Designing a minibinder against a malectin-like domain

The surface covered by the binder was a stretch of beta strands and neighbouring loops on a malectin-like domain-containing protein from rosids. The loops offered prolines and phenylalanines, while the strands carried small polar side chains and an arginine. All structures and outcomes here came from a structure prediction model, and real binding may differ.

Target: MPIDVTGSDELPPQKVMQTAVVGTNGSLTYRLNLHGFPGSGWAFSYFAEIEDLAADESRKFRLVLPGKPELSKDTVNIQENAQRKYRVYGPGYPNISLPFTLSFGFSKTSDSTRGPLLNAMEISKYVEKNDGSIDGKYGSCSLSAHRLFVCTP

Starting binder, 88 residues: MSWRERLYDGIDEAMLEAIENSGDEDRRYAQLFIDLTDADGNRYEIDRGGRLTDDGDLEVIYSSVVNADFELVDEDDLPEPVSVTQQQ

Predicted starting complex, target first:
Amino acid sequence: MPIDVTGSDELPPQKVMQTAVVGTNGSLTYRLNLHGFPGSGWAFSYFAEIEDLAADESRKFRLVLPGKPELSKDTVNIQENAQRKYRVYGPGYPNISLPFTLSFGFSKTSDSTRGPLLNAMEISKYVEKNDGSIDGKYGSCSLSAHRLFVCTP
Amino acid sequence: MSWRERLYDGIDEAMLEAIENSGDEDRRYAQLFIDLTDADGNRYEIDRGGRLTDDGDLEVIYSSVVNADFELVDEDDLPEPVSVTQQQ
């Protein structure tokens, strides 16, 4: 099923958005060692409702970011946020301070019949050394629907 | 001093110790994850990060608590624990 990727300015790849990780027990949680000192970075999550929900089914979940609780989202409903199924909703933070280890997760709300769904995510952090040089090895991680965060040293 | 103040003071002391024992003079940052269990068996996790200032004090950069369902918990609503464990 084609995915309308224009729901995100980042234009995530069509093939990546056609699959997803699903938290069938109600949650998806991650802890990523971004290495290095705290530093500037960005983080984007990407959602598309690619499962055909029955009329009595719903998918609503929280996006929880403990190290930046003010950036957490109390409710994600992908179809409402993206305006339809098979269209990307890509919430993200293009310039944030990121910790050494980043914890985040997605948990279904009590009124949801389905667990959270995540099609892709990208996180990048870099630390500038005192001499002005960039050590770009500290926190570029991405996830695709194959359930592996791939972190670039 | 309240139990909450003692708990967080202890975490901050542990962060300072982690910085001092790192062996890296350029690393002035620590982050700890602390597991808590209350008398009813409810579990919580503190995620707290801090930086060593030039004055030798710890400056807390962020601090947050989640419950076992990974929901944010206001620090003021955290119940007194019967078990405290530092992860790592």

At the start, binder Y29 lay against target F37, P38 and F100. Binder Q31 and F33 met target T101, and binder E45 formed a salt bridge with target R31, which F33 and binder Q87 also contacted. Binder Y62 touched target P99, while binder F70 and L72 sat by target V64 and P66. Each round mutated the incumbent, meaning the best binder so far, and was judged against it.

Round 1. L72E improved the modelled interface. The loop leucine had rested on target V64, P66 and P69. Glutamate kept the P66 contact and hydrogen-bonded to the backbone of target G67, suggesting that a polar group suited this spot better than a purely hydrophobic one. The mutation was carried forward.

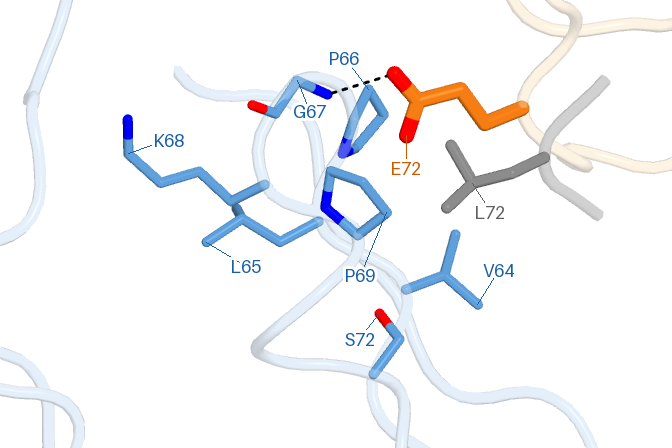
L72E near target V64, P66, G67 and P69, with the old side chain gray, the new one orange and target residues blue. Each close-up shows one of several predicted models, with close polar atoms joined by dashes; some don't hold up in repeat predictions, and the text doesn't count them.

Round 2. With F33R, predicted binding was much weaker. The phenylalanine, on the first strand, had lain against target R31 and T101, and the variant could not be placed reliably. Arginine removed a flat ring and brought positive charge beside a target arginine, either of which could have been responsible. The incumbent stayed.

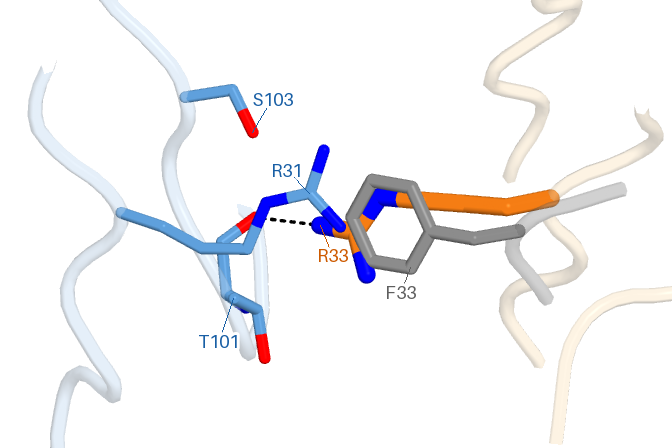
F33R beside target R31, T101 and S103.

Round 3. D26E/E45K ranked far lower, with no dependable binding mode, and was discarded. Binder D26, in a loop, had only grazed target F37, whereas E45, on the second strand, had paired with target R31. The charge reversal was the likelier cause, though this round could not separate the mutations.

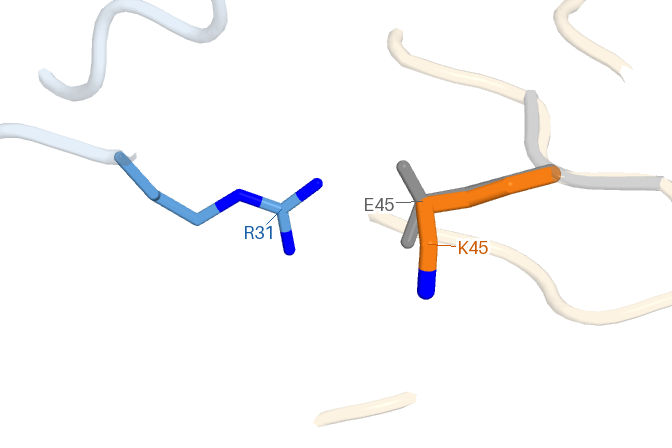
E45K and target R31, with the variant overlaid on the earlier design's pose.

Round 4. G49L brought a large predicted gain. Glycine at this second-strand position had made no steady contact, but leucine reached target P38 and P99. Proline rings offer nonpolar surface, and covering it probably outweighed the loss of binder I61's contact with P38. L49 joined E72 in the incumbent.

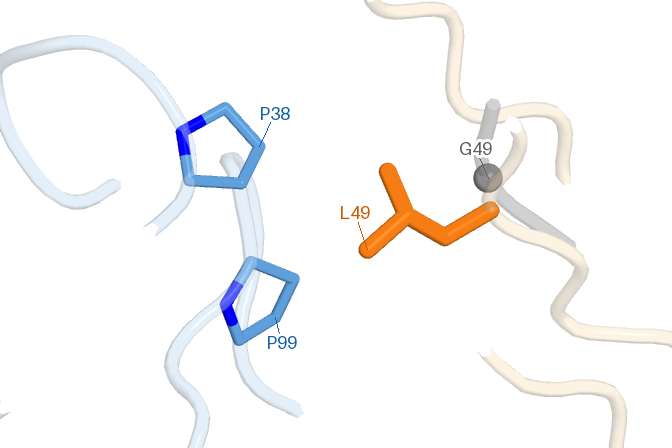
G49L with target P38 and P99.

Round 5. E45K, on its own, was expected to hurt badly. The salt bridge to target R31 gave way to a pairing of like charges, and the model found no convincing complex. This mutation was therefore enough to cause a loss like that of round 3, and E45 was retained.

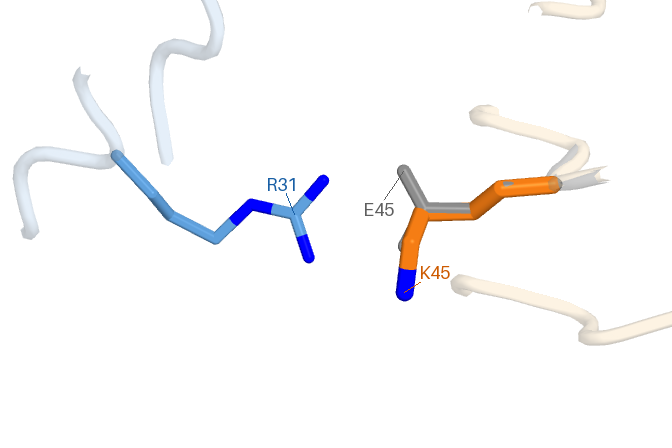
E45K next to target R31, superimposed on the earlier design's pose.

Round 6. The mutation F70S made the modelled interface deteriorate sharply. From its loop, the phenylalanine had spread across target T29, V64, P66, S103, F104 and G105. With serine the binder's position became uncertain, presumably because so small a side chain left that broad patch uncovered. The incumbent kept F70.

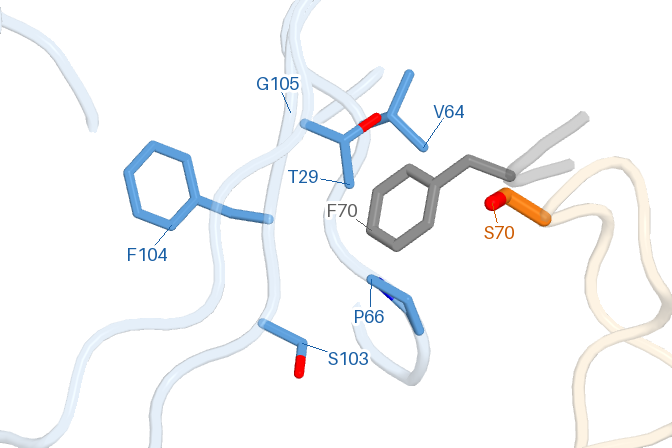
F70S among target T29, V64, P66, S103, F104 and G105.

Round 7. L49F left the ranking essentially unchanged. Phenylalanine met target P38 and P99 just as leucine had, while binder Y29 lost touch with target F37. The prolines seemed to accept either hydrophobic side chain, with no reward for extra bulk, so leucine remained.

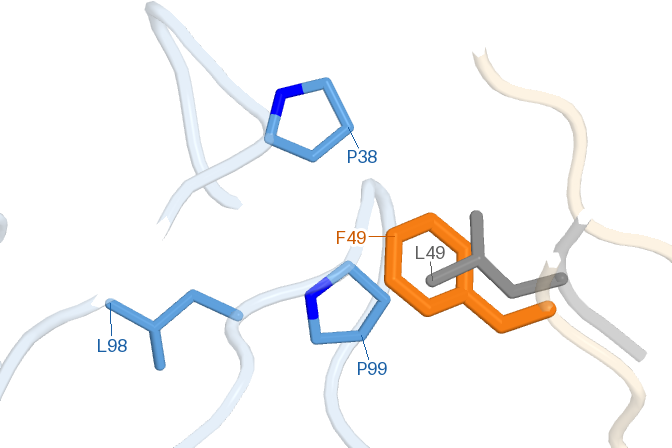
L49F near target P38, L98 and P99.

Round 8. E45R produced a large predicted loss. Like lysine, arginine put a positive charge where glutamate had paired with target R31, and no reliable pose emerged. The agreement between the two basic residues pointed to charge repulsion, and the mutation was dropped.

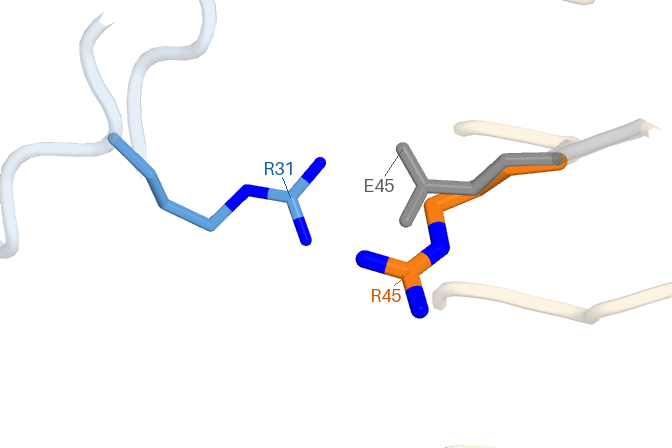
E45R and target R31, shown on the earlier design's pose.

Round 9. Q31Y/F70G ranked far below the incumbent and could not be docked with confidence. Binder Q31, on the first strand, had touched target P99 and T101 and hydrogen-bonded to the backbone of F100 and T101. Tyrosine lacked its amide, while glycine removed the ring that had covered target V64 and its neighbours. Given round 6, the change at binder position 70 might have sufficed, leaving the effect of Q31Y unknown. Neither was kept.

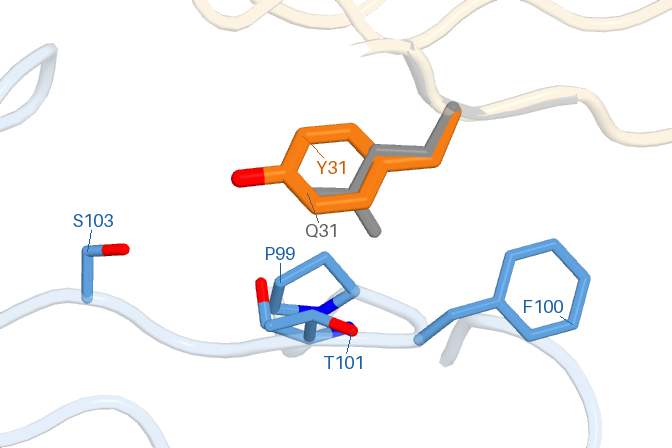
Q31Y by target P99, F100, T101 and S103, overlaid on the earlier design's pose.

Round 10. For D26N/E72S, predicted binding was stronger. Asparagine brushed target F37 as lightly as aspartate had. Serine gave up the contact with target P66 and the hydrogen bond to G67, and only skimmed V64 and the target's own S72. These contacts did not explain the gain. Both mutations removed a negative charge from a binder loop, but neither could be credited separately, and both entered the incumbent.

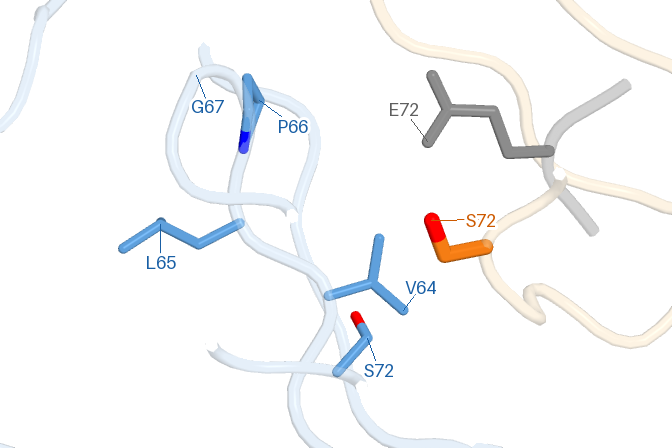
E72S near target V64, L65, P66, G67 and S72.

Round 11. F33H caused a marked deterioration of the modelled interface and was rejected. Phenylalanine had by now been contacting target R31, T101 and S103; histidine kept R31 and T101 but lost S103. Together with the arginine result, this suggested that the site needed a nonpolar ring, for which a smaller, polar one was a poor substitute.

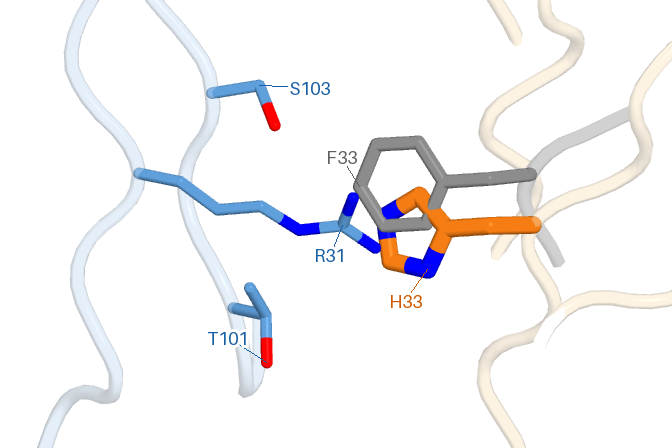
F33H with target R31, T101 and S103.

Round 12. E20D made no appreciable difference to predicted binding. Neither residue at this position in the first helix had any steady contact with the target. Shortening the side chain while preserving its charge apparently mattered little there, and the incumbent stood.

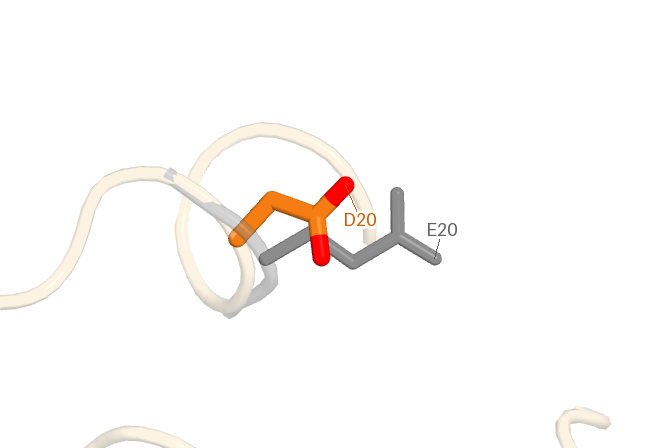
E20D, with no target residue close enough to be drawn.

Round 13. Y29W ranked about level with the incumbent. On the first strand, tryptophan covered target F37, P38 and F100, as tyrosine had. Binder R27 gained a contact with target F100, and binder F70 a backbone hydrogen bond to target S107, without a net benefit. Either aromatic seemed to serve this hydrophobic cluster, and tyrosine stayed.

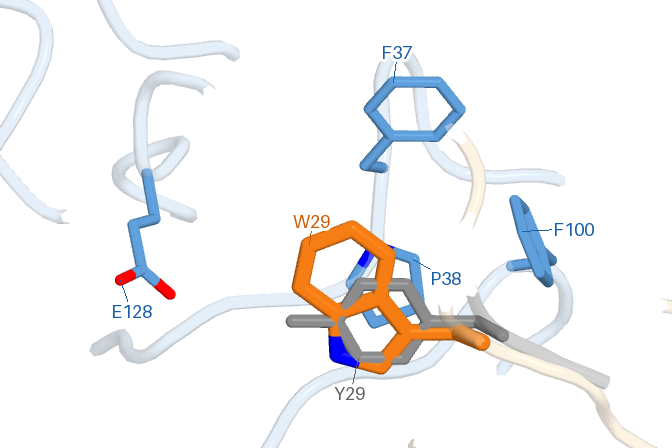
Y29W beside target F37, P38, F100 and E128.

Round 14. With F70I came a steep predicted loss. The ring had been resting on target T29, V64, F104 and G105, and the isoleucine variant had no trustworthy pose. Hydrophobicity alone thus appeared insufficient, perhaps because a branched side chain could not lie across the strands as a flat ring could. F70 was retained.

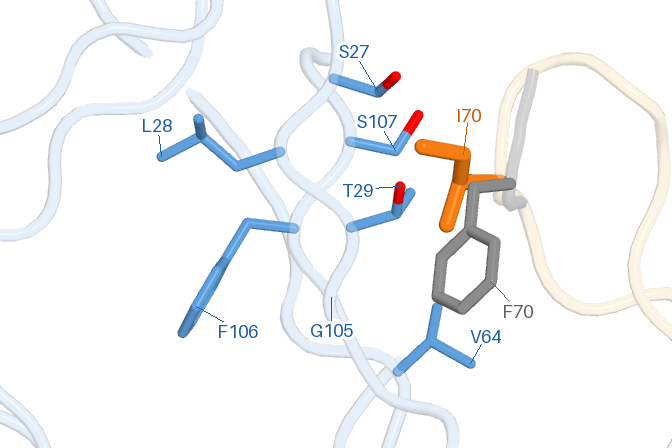
F70I near target T29, V64, G105 and S107, superimposed on the earlier design's pose.

Round 15. Y62R was expected to hurt and was not adopted. The third-strand tyrosine had contacted target P66, G67, S97 and P99. Arginine kept P99 and hydrogen-bonded to the P66 backbone. Elsewhere, binder F70 gained contact with target P66, but F33 lost target S103, and binder D69 lost its backbone hydrogen bond to target S107. The new bond probably could not repay the loss of ring packing and these wider shifts.

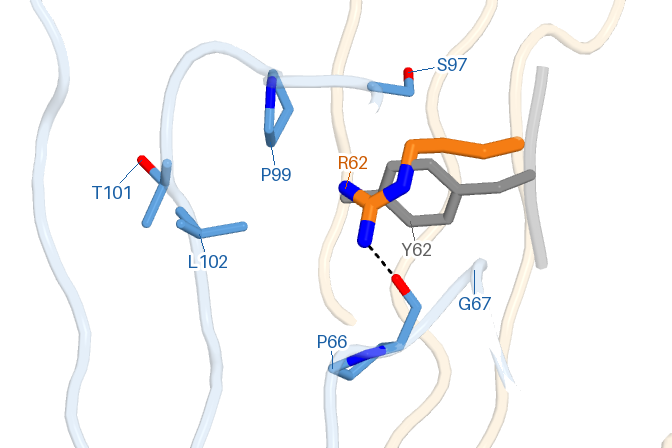
Y62R among target P66, G67, S97 and P99.

Round 16. E45S/F70W gave weaker predicted binding, so the incumbent remained. Serine made no steady contact, forfeiting the salt bridge with target R31. Tryptophan preserved the contacts with target T29, V64, F104 and G105 and added S103. The missing salt bridge was a plausible cause, though neither mutation was tested alone. The milder loss, compared with earlier changes at these positions, fitted the idea that avoiding like charges and keeping a ring both mattered.

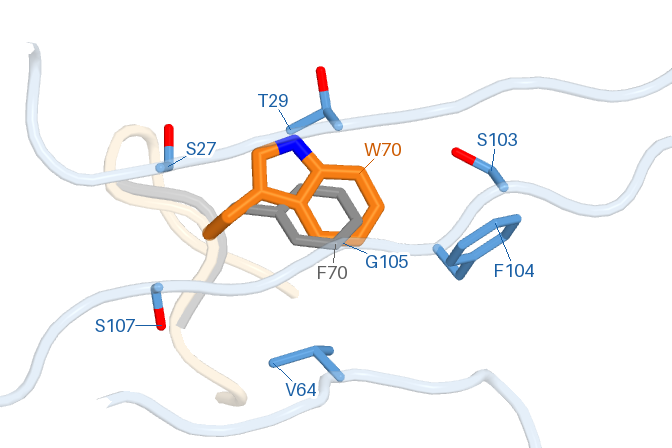
F70W with target T29, V64, S103, F104 and G105.

Round 17. Q31L/F70D ranked much lower, yielded no credible pose and was set aside. Leucine could not reproduce the glutamine side chain's hydrogen bonding near target F100 and T101. Aspartate replaced the ring over target V64 and F104 with a small charged group that would be costly to bury. Again, the loss of F70 obscured the effect of changing Q31.

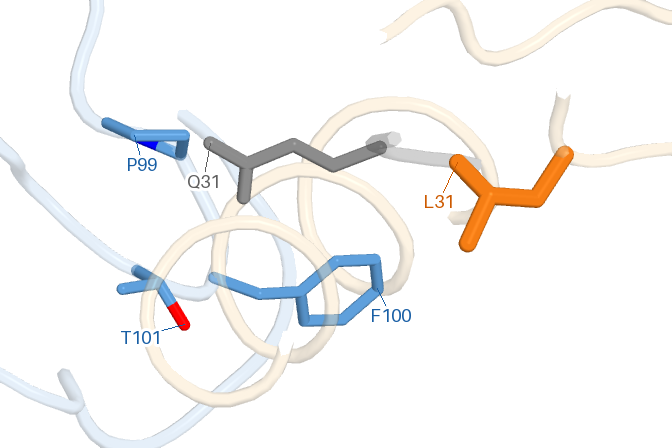
Q31L near target P99, F100 and T101, shown on the earlier design's pose.

The best design was the incumbent from round 10, carrying D26N/G49L/L72S relative to the start. It ranked far higher than the starting binder, and its interface was predicted with confidence.

Final binder: MSWRERLYDGIDEAMLEAIENSGDENRRYAQLFIDLTDADGNRYEIDRLGRLTDDGDLEVIYSSVVNADFESVDEDDLPEPVSVTQQQ

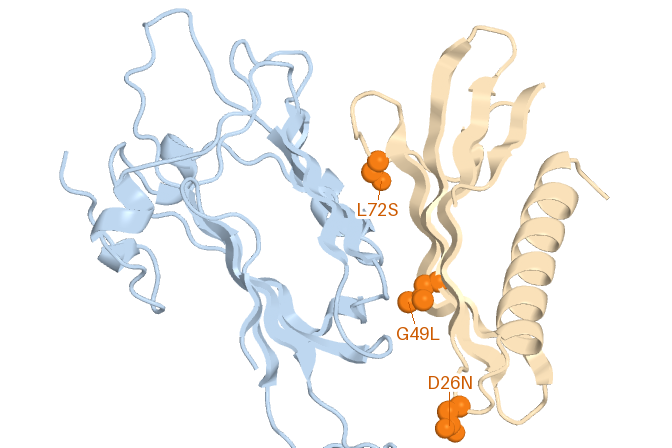
The final complex, with the target pale blue, the binder pale orange and side chains that differ from the start as orange spheres.

For this target, the predictions favored aromatic and hydrophobic side chains arranged around a salt bridge. Binder position 70 needed a broad ring over target T29, V64, F104 and G105, with phenylalanine best supported and serine or isoleucine strongly disfavored. Target R31 called for glutamate at binder position 45 and phenylalanine at 33, and basic residues at either position, or histidine at 33, were to be avoided. Leucine or phenylalanine at 49 suited target P38 and P99, tyrosine or tryptophan at 29 suited the F37 and F100 cluster, and tyrosine was preferred to arginine at 62. Binder Q31 was worth preserving for its hydrogen bonds to the target backbone, although it was never mutated alone. At position 72, the predictions leaned toward a polar residue over leucine.